# Fitting a nanobody to the helices and loops of CbpM

The chemical problem at this site on the chaperone modulatory protein CbpM, from Amorphus, is that nonpolar side chains lie scattered among charges and exposed backbone. A binder has to cover the greasy patches while compensating the polar groups for any water it displaces.

The target sequence: MSYTEDQVVATVETLSVERLRRWVAEGWIIPATGEAVLTFTEIDVARVRLVCHLTDELDVGEEAVPVILSLLDQVHGLRGELKRLAGAIERQPETVRDAIRRELEPDRTG

The starting nanobody (VHH): QVQLVETGGGLVQPGGSLRLSCTASGFNVRFNRRTWYRQAPGKQRELVAVINGGNGRTNYTDSVRGRFTISRDNTKNMVYLQMNSLKPEDTAVYYCNVYPGTSWGQGTQVTVSS

Backbone model:
Amino acid sequence: MSYTEDQVVATVETLSVERLRRWVAEGWIIPATGEAVLTFTEIDVARVRLVCHLTDELDVGEEAVPVILSLLDQVHGLRGELKRLAGAIERQPETVRDAIRRELEPDRTG
Amino acid sequence: QVQLVETGGGLVQPGGSLRLSCTASGFNVRFNRRTWYRQAPGKQRELVAVINGGNGRTNYTDSVRGRFTISRDNTKNMVYLQMNSLKPEDTAVYYCNVYPGTSWGQGTQVTVSS
């Protein structure tokens, strides 16, 4: 699902178009297309809500926001890679999958 | 800690091309957000390009869109900025950045003049 600037602002009640555009210009929010018409995914909307929460409710300093967003990007990247790896494993024969499963399970108790 | 070295700047004529490189050492930054910023004399630092470390999504400031391309080589822990169709207004010191871990590198000077 894609959202326009106006739809994002309508969805996030404390948000203004000016704040959203500033965050895009600062590189805090990276829109899905990034061309003449900015579009936003549901993940982007969630990030916008987080920035609102960090700045408005938690009073997080401005320099910390990009650090927090970068850490979220890293988490999402790792999760995506794990999903890719799990998919590749799922396509393997059962003997290979069983061997991998045994390697991942603890085979000793404390 | 992550250490950044920008290279590839120089003097070029309008319409020319340059490729900037940013080498990160001390830590694998594959999933980190990598950015290029620039600062012209008397102006505030501005974002030029950003690449999301996880999904590879990119964005650009309007003045460079279509002319500049940010890319990465995770096997070499590098990020690049390919700058085509350079204009005098692109003259600036260009910086790369990686979050978290570093504030700013030393930058590389790009000068576009006839």

All the structures and binding effects described here are computed, and none has been measured at the bench. Numbering is sequential along each chain and follows no antibody scheme. Every substitution is in the binder, and each mutant is compared with its parent, the best design up to that point.

## CDR1, CDR2 and the target loop around I30

Carrying R33N+G54T, the nanobody is predicted to be a stronger binder than the starting design. In CDR1, R33 makes a salt bridge with target D73, hydrogen bonds to the backbone of target G27 and W28, and lies against target I30. N33 only grazes target G27, I30 and D73. In CDR2, T54 comes just within reach of target D73 and G77, where glycine has no steady contact.

The contacts alone would suggest a loss. Perhaps burying the arginine costs more than its bonds repay, but the effects of the two substitutions cannot be separated. Both are carried forward.

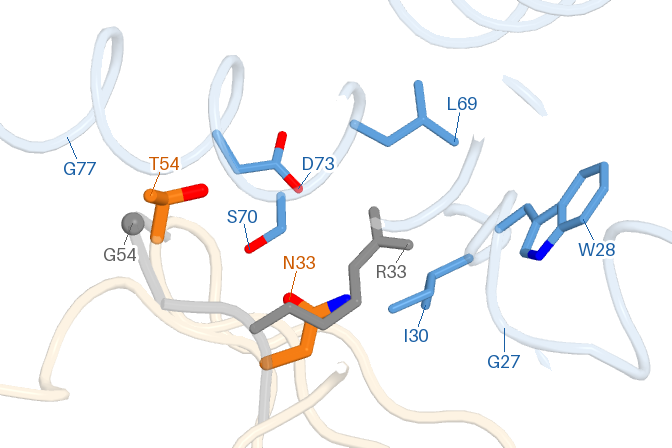
R33N+G54T, with old side chains in gray, new ones in orange, and target residues including G27, W28, I30, D73 and G77 in blue. Each close-up shows one of several predicted models, with close polar atoms joined by dashes; the text goes by what most predictions agree on, which may be fewer bonds.

With R57G in place, the modelled binder appears to underperform the parent. R57, in CDR2, lies along target I30, P31 and A32, hydrogen bonds to the backbone of that isoleucine, and pairs its charge with target D44. Glycine removes both the aliphatic stalk and the charge, and the mutant cannot be placed on the target with any confidence. The arginine looks like an anchor, and it stays.

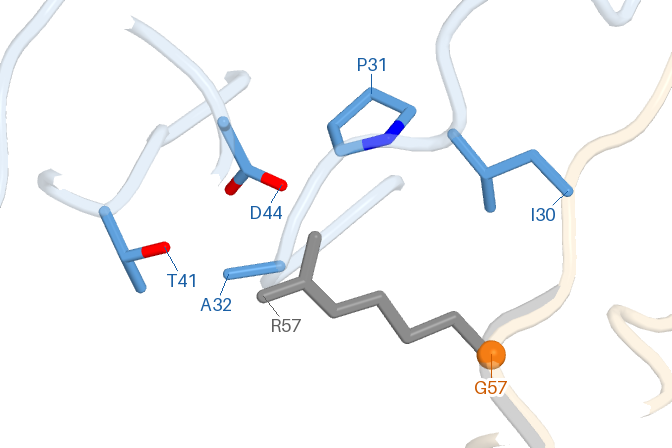
R57G, laid onto the parent's pose, beside target I30, P31, A32, T41 and D44.

## CDR3 and the helix bearing target P66

Introduced into the parent, Y99Q produces a predicted gain in binding. The CDR3 tyrosine rests against target P66 and hydrogen bonds to the backbone of target E26. Glutamine gives up the ring's packing, keeps the hydrogen bond and adds a backbone hydrogen bond with target S70, while the binder's framework residue L47 settles against target E26. A slimmer, flexible polar side chain may let this face sit more comfortably. Y99Q is kept.

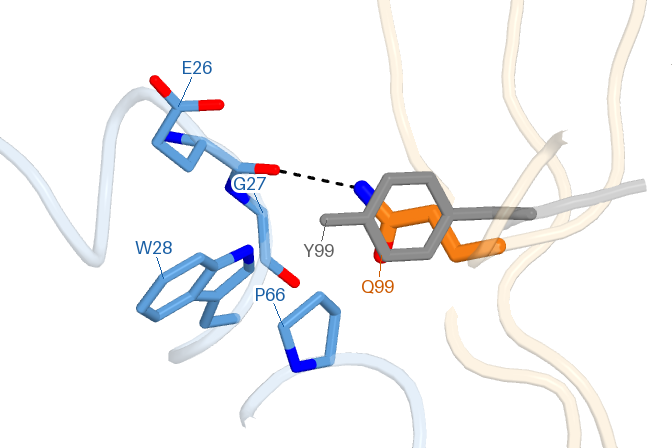
Y99Q with target E26, G27, W28 and P66.

Given P100W, computed binding drops. The CDR3 proline fits against target P66, V67 and S70, whereas tryptophan, for all its extra surface, holds V67 and S70 but loses P66. The indole probably finds no pocket of its size on this helix, and it is not adopted.

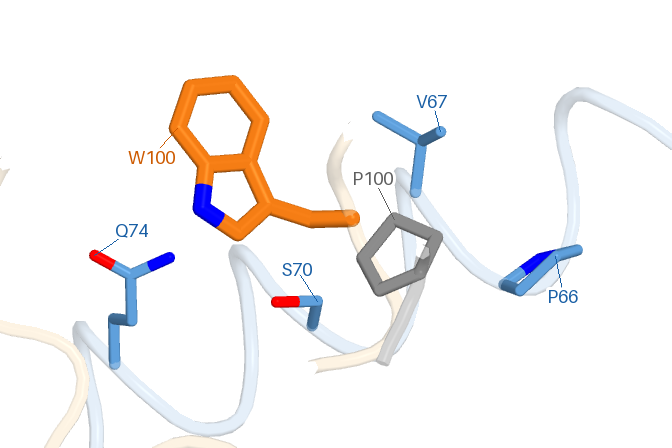
P100W with target P66, V67, S70 and Q74.

## Around target I30 and D73

The N52S mutant's predicted grip on the target is tighter than the parent's. N52, in CDR2, only brushes target I30 and D73, and serine retains just the light contact with I30. Elsewhere in the binder, Q99 moves its hydrogen bond from the backbone of target E26 to that of G27, N33 loses its own bond to that glycine, and N32 loses its bond to target S70. This suggests a small reseating, although the contacts do not explain the gain. N52S joins the parent.

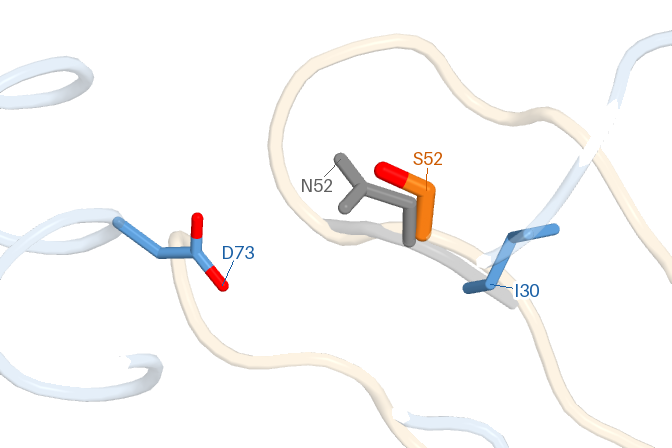
N52S with target I30 and D73.

Carrying N33S, the nanobody is expected to be a weaker binder than the parent. N33 lightly touches target G27, I30, R47 and D73, while the shorter serine reaches only I30 and D73. Binder N32 regains its hydrogen bond to target S70, evidently without making up the difference. Asparagine may be a useful intermediate size here, between serine and the original arginine, and it is retained.

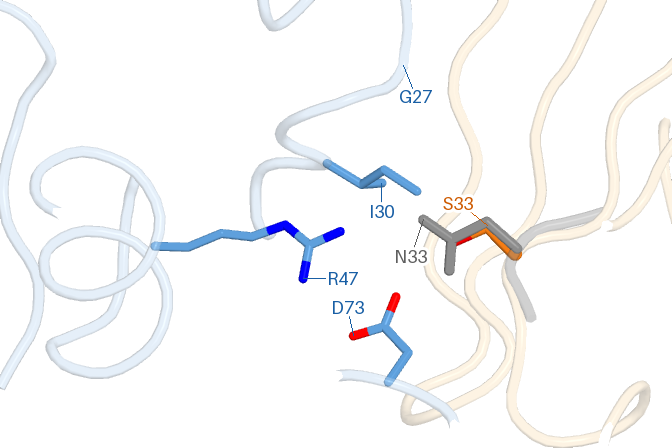
N33S with target G27, I30, R47 and D73.

With R57N in place, the binder is predicted to fall short of the parent. Asparagine still lies along target I30, P31 and A32 and still bonds to the backbone there, but the salt bridge to target D44 is gone. Binder L47 also leaves target E26 and binder Q99 loses its bond to target G27, though binder N32 and P100 pick up contacts with target S70. Read alongside R57G, this suggests that arginine's reach and charge matter beyond simply covering the loop. R57 stays.

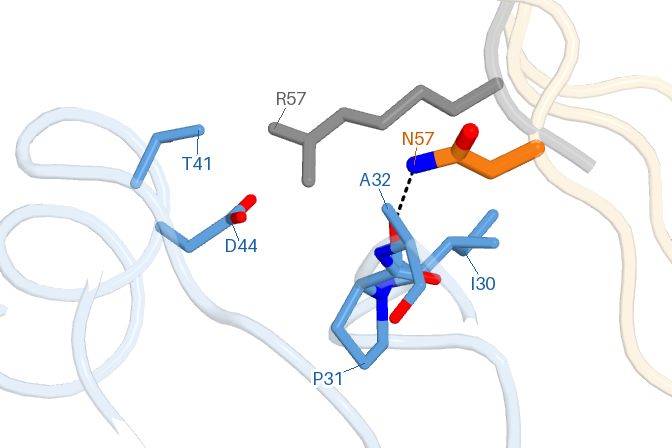
R57N with target I30, P31, A32, T41 and D44.

## CDR3 beside target V67 and S70

Introduced into the parent, P100V produces a loss in computed binding. In this parent the proline sits against target P66 and V67, whereas valine merely skims target V67 and S70. The bond from binder N32 to target S70 returns, again without rescuing the mutant. A beta-branched side chain apparently fits this spot less well than the ring, and valine is dropped.

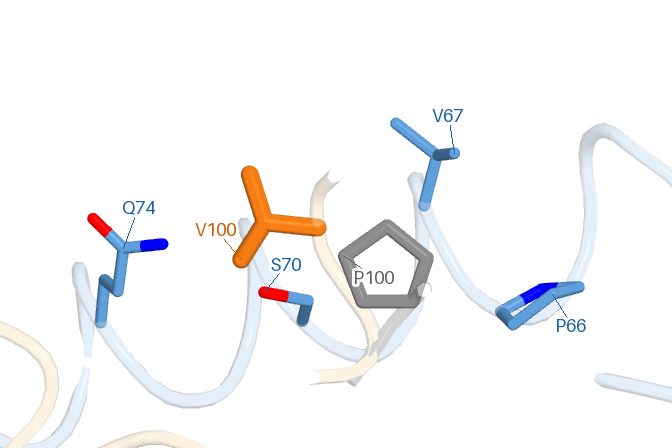
P100V with target P66, V67, S70 and Q74.

Given P100G, predicted binding rises. Glycine keeps only glancing contact with target P66 and V67, and binder N28 comes away from target Q74. In exchange, binder N32 hydrogen bonds to target S70 and Q74, and binder Q99 gains a bond to target R47. A plausible reading is that a flexible backbone with no side chain lets nearby polar groups line up, an advantage that neither tryptophan nor valine offers. P100G is carried forward.

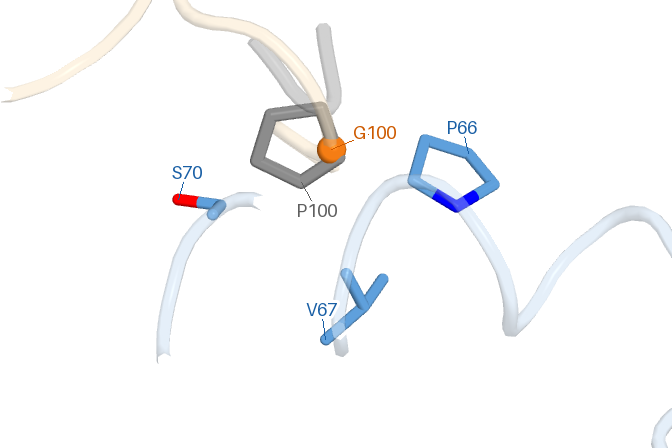
P100G with target P66, V67 and S70.

## The helix near target E81 and the fringe of CDR2

The F31N+G101N mutant's modelled grip is about as tight as the parent's. F31, in CDR1, covers target G77, L78 and E81. Asparagine stays against G77 and hydrogen bonds to E81, so a polar bond may be compensating for lost nonpolar contact. Binder position 101, in CDR3, has no steady contact as either residue, though its effect is not isolated. Neither substitution is kept.

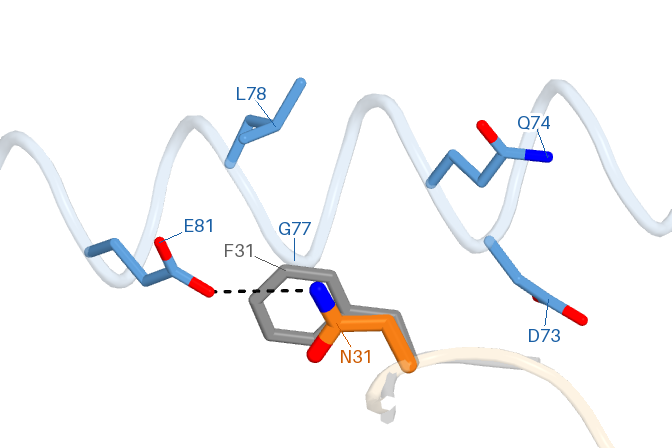
F31N with target D73, Q74, G77, L78 and E81.

Carrying I51N, the nanobody is predicted to bind much as the parent does. The CDR2 isoleucine scarcely reaches target I30, and asparagine makes no lasting contact. Binder N32 loses its hydrogen bond to target Q74 at no evident cost. Position 51 seems to contribute little directly, and isoleucine remains.

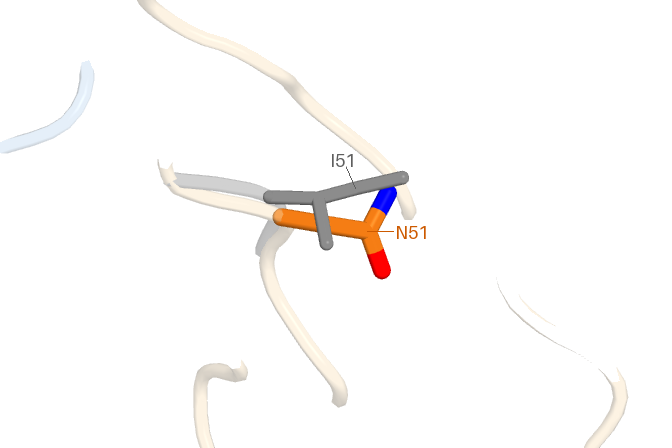
I51N, with no target residue close enough to be drawn.

With F31L in place, the modelled binder appears to match the parent. Leucine lies against target Q74, G77 and L78, giving up phenylalanine's contact with target E81, while binder N32 no longer rests on target Q74. The shallow surface over a helical glycine seems to accept an aliphatic side chain as readily as a ring. The parent is unchanged.

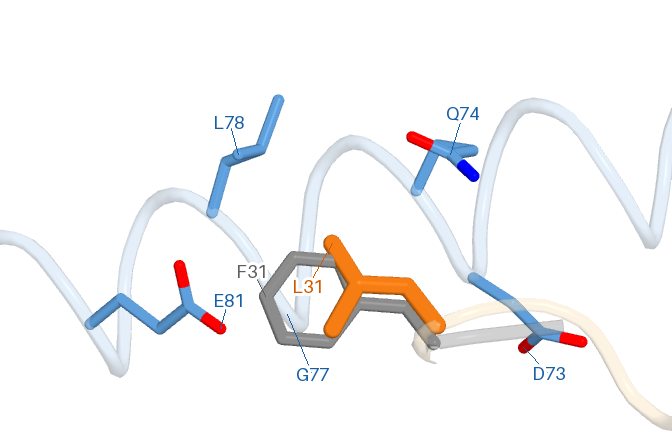
F31L with target D73, Q74, G77, L78 and E81.

Introduced into the parent, G53A produces essentially no change in predicted binding. Neither residue at this CDR2 position makes steady contact, so the added methyl presumably has nothing to engage. Binder Q99 slips off target P66 without a clear penalty. The substitution is not kept.

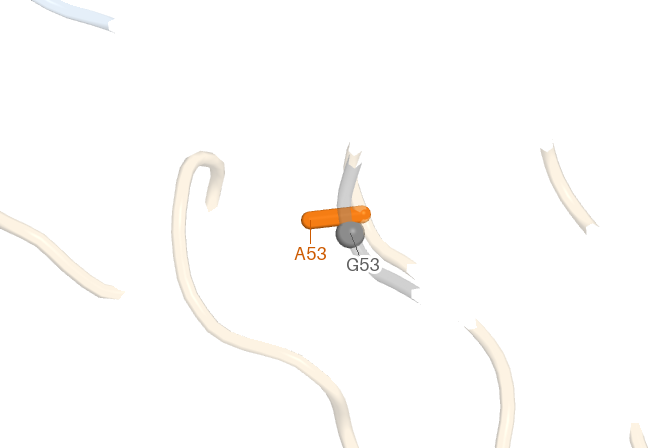
G53A, with no target residue near enough to be shown.

## Across the CDR1, CDR2 and CDR3 contacts

Given F31Y+Q99S, computed binding drops. Tyrosine still covers target G77 and L78, adds target Q74 and hydrogen bonds to target E81. The change in CDR3 is more drastic. Q99 bonds to the backbone of target G27 and to target R47, rests on target P66 and has a backbone hydrogen bond with target S70, whereas serine only brushes P66 and S70. Loss of that network is the likelier cause, although neither substitution is tested alone. Both are discarded.

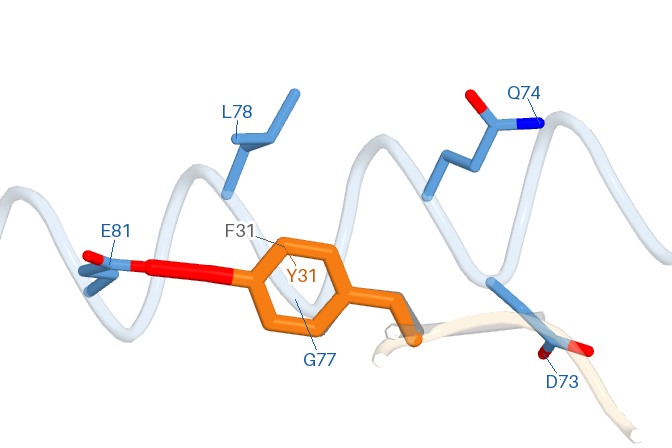
F31Y with target D73, Q74, G77, L78 and E81.

The R30K mutant's grip is predicted to be neither appreciably tighter nor looser than before. Lysine preserves the salt bridge from this CDR1 position to target E81, which suggests that either cation will serve. R30 stays.

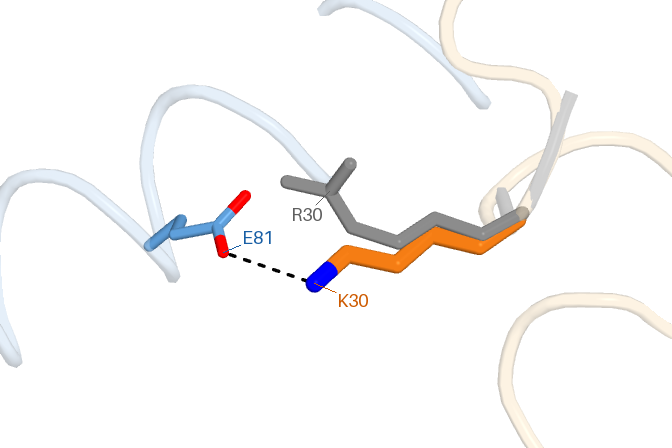
R30K with target E81.

Carrying N59M, the nanobody is expected to bind about as well as the parent. The CDR2 asparagine grazes target V24 and I30, and methionine instead leans on target A25. That small nonpolar contact may be too little to repay the ordering of a flexible side chain. It is not adopted.

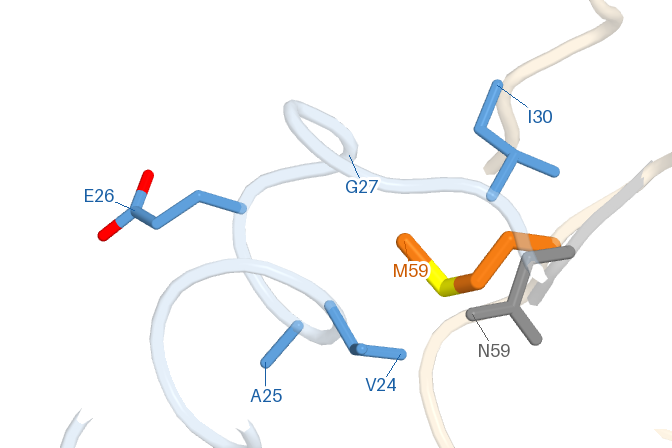
N59M with target V24, A25, E26, G27 and I30.

With Q99P in place, the binder is predicted to underperform the parent. The backbone hydrogen bond with target S70 survives, but the bonds to target G27 and R47 disappear, along with the contact on target P66. Binder N28 returns to target Q74 without making up the loss. As with tyrosine and serine, the inference is that proline lacks glutamine's combination of reach and an amide that can both donate and accept. Q99 stays.

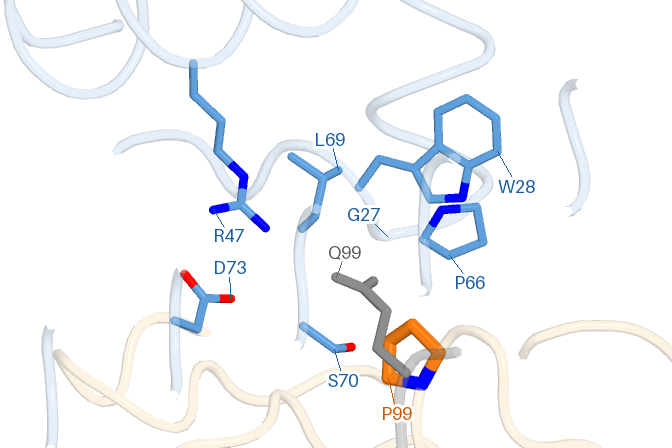
Q99P with target residues including G27, R47, P66 and S70.

Introduced into the parent, F31R+R57V produces a large loss in predicted binding. The parent's F31 covers target G77, L78 and E81, and its R57 holds the target's I30 loop and D44. The mutant has no reliable placement, so its contacts cannot be read. Valine can make no salt bridge, which fits the other losses at position 57, but the arginine at 31 may add to the damage. Neither is kept.

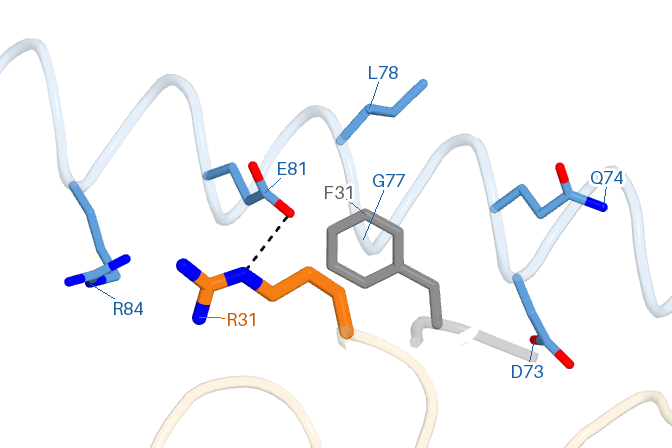
F31R with target D73, Q74, G77, L78, E81 and R84.

## The whole interface

The best design carries R33N+N52S+G54T+Y99Q+P100G. It is predicted to bind far better than the starting nanobody, with moderate confidence in the modelled interface.

Its sequence: QVQLVETGGGLVQPGGSLRLSCTASGFNVRFNNRTWYRQAPGKQRELVAVISGTNGRTNYTDSVRGRFTISRDNTKNMVYLQMNSLKPEDTAVYYCNVQGGTSWGQGTQVTVSS

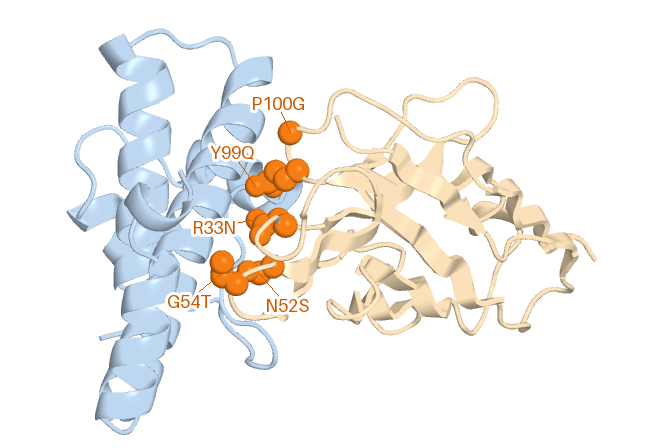
The final complex, with the target in pale blue, the binder in pale orange, and side chains that differ from the start as orange spheres.

The predictions favor a binder built around arginine at 57, which lies along the target's I30 loop and reaches target D44, and glutamine at 99, which links the backbone of target G27 with target R47. Along the target helix, binder N32 bonds to S70 and Q74, and either arginine or lysine at binder position 30 pairs with E81. Binder position 31 covers target G77 and is fairly tolerant, accepting phenylalanine, leucine and, alongside G101N, asparagine. Binder L47 and V50 supply packing against target E26 and I30, though neither is varied.

Around these contacts, the predictions prefer modest side chains on the binder: glycine at 100, serine at 52, and asparagine at 33, which arrives together with threonine at 54. They argue against replacing R57, shortening N33 to serine, giving up the glutamine at 99, or putting a bulky or branched residue at 100.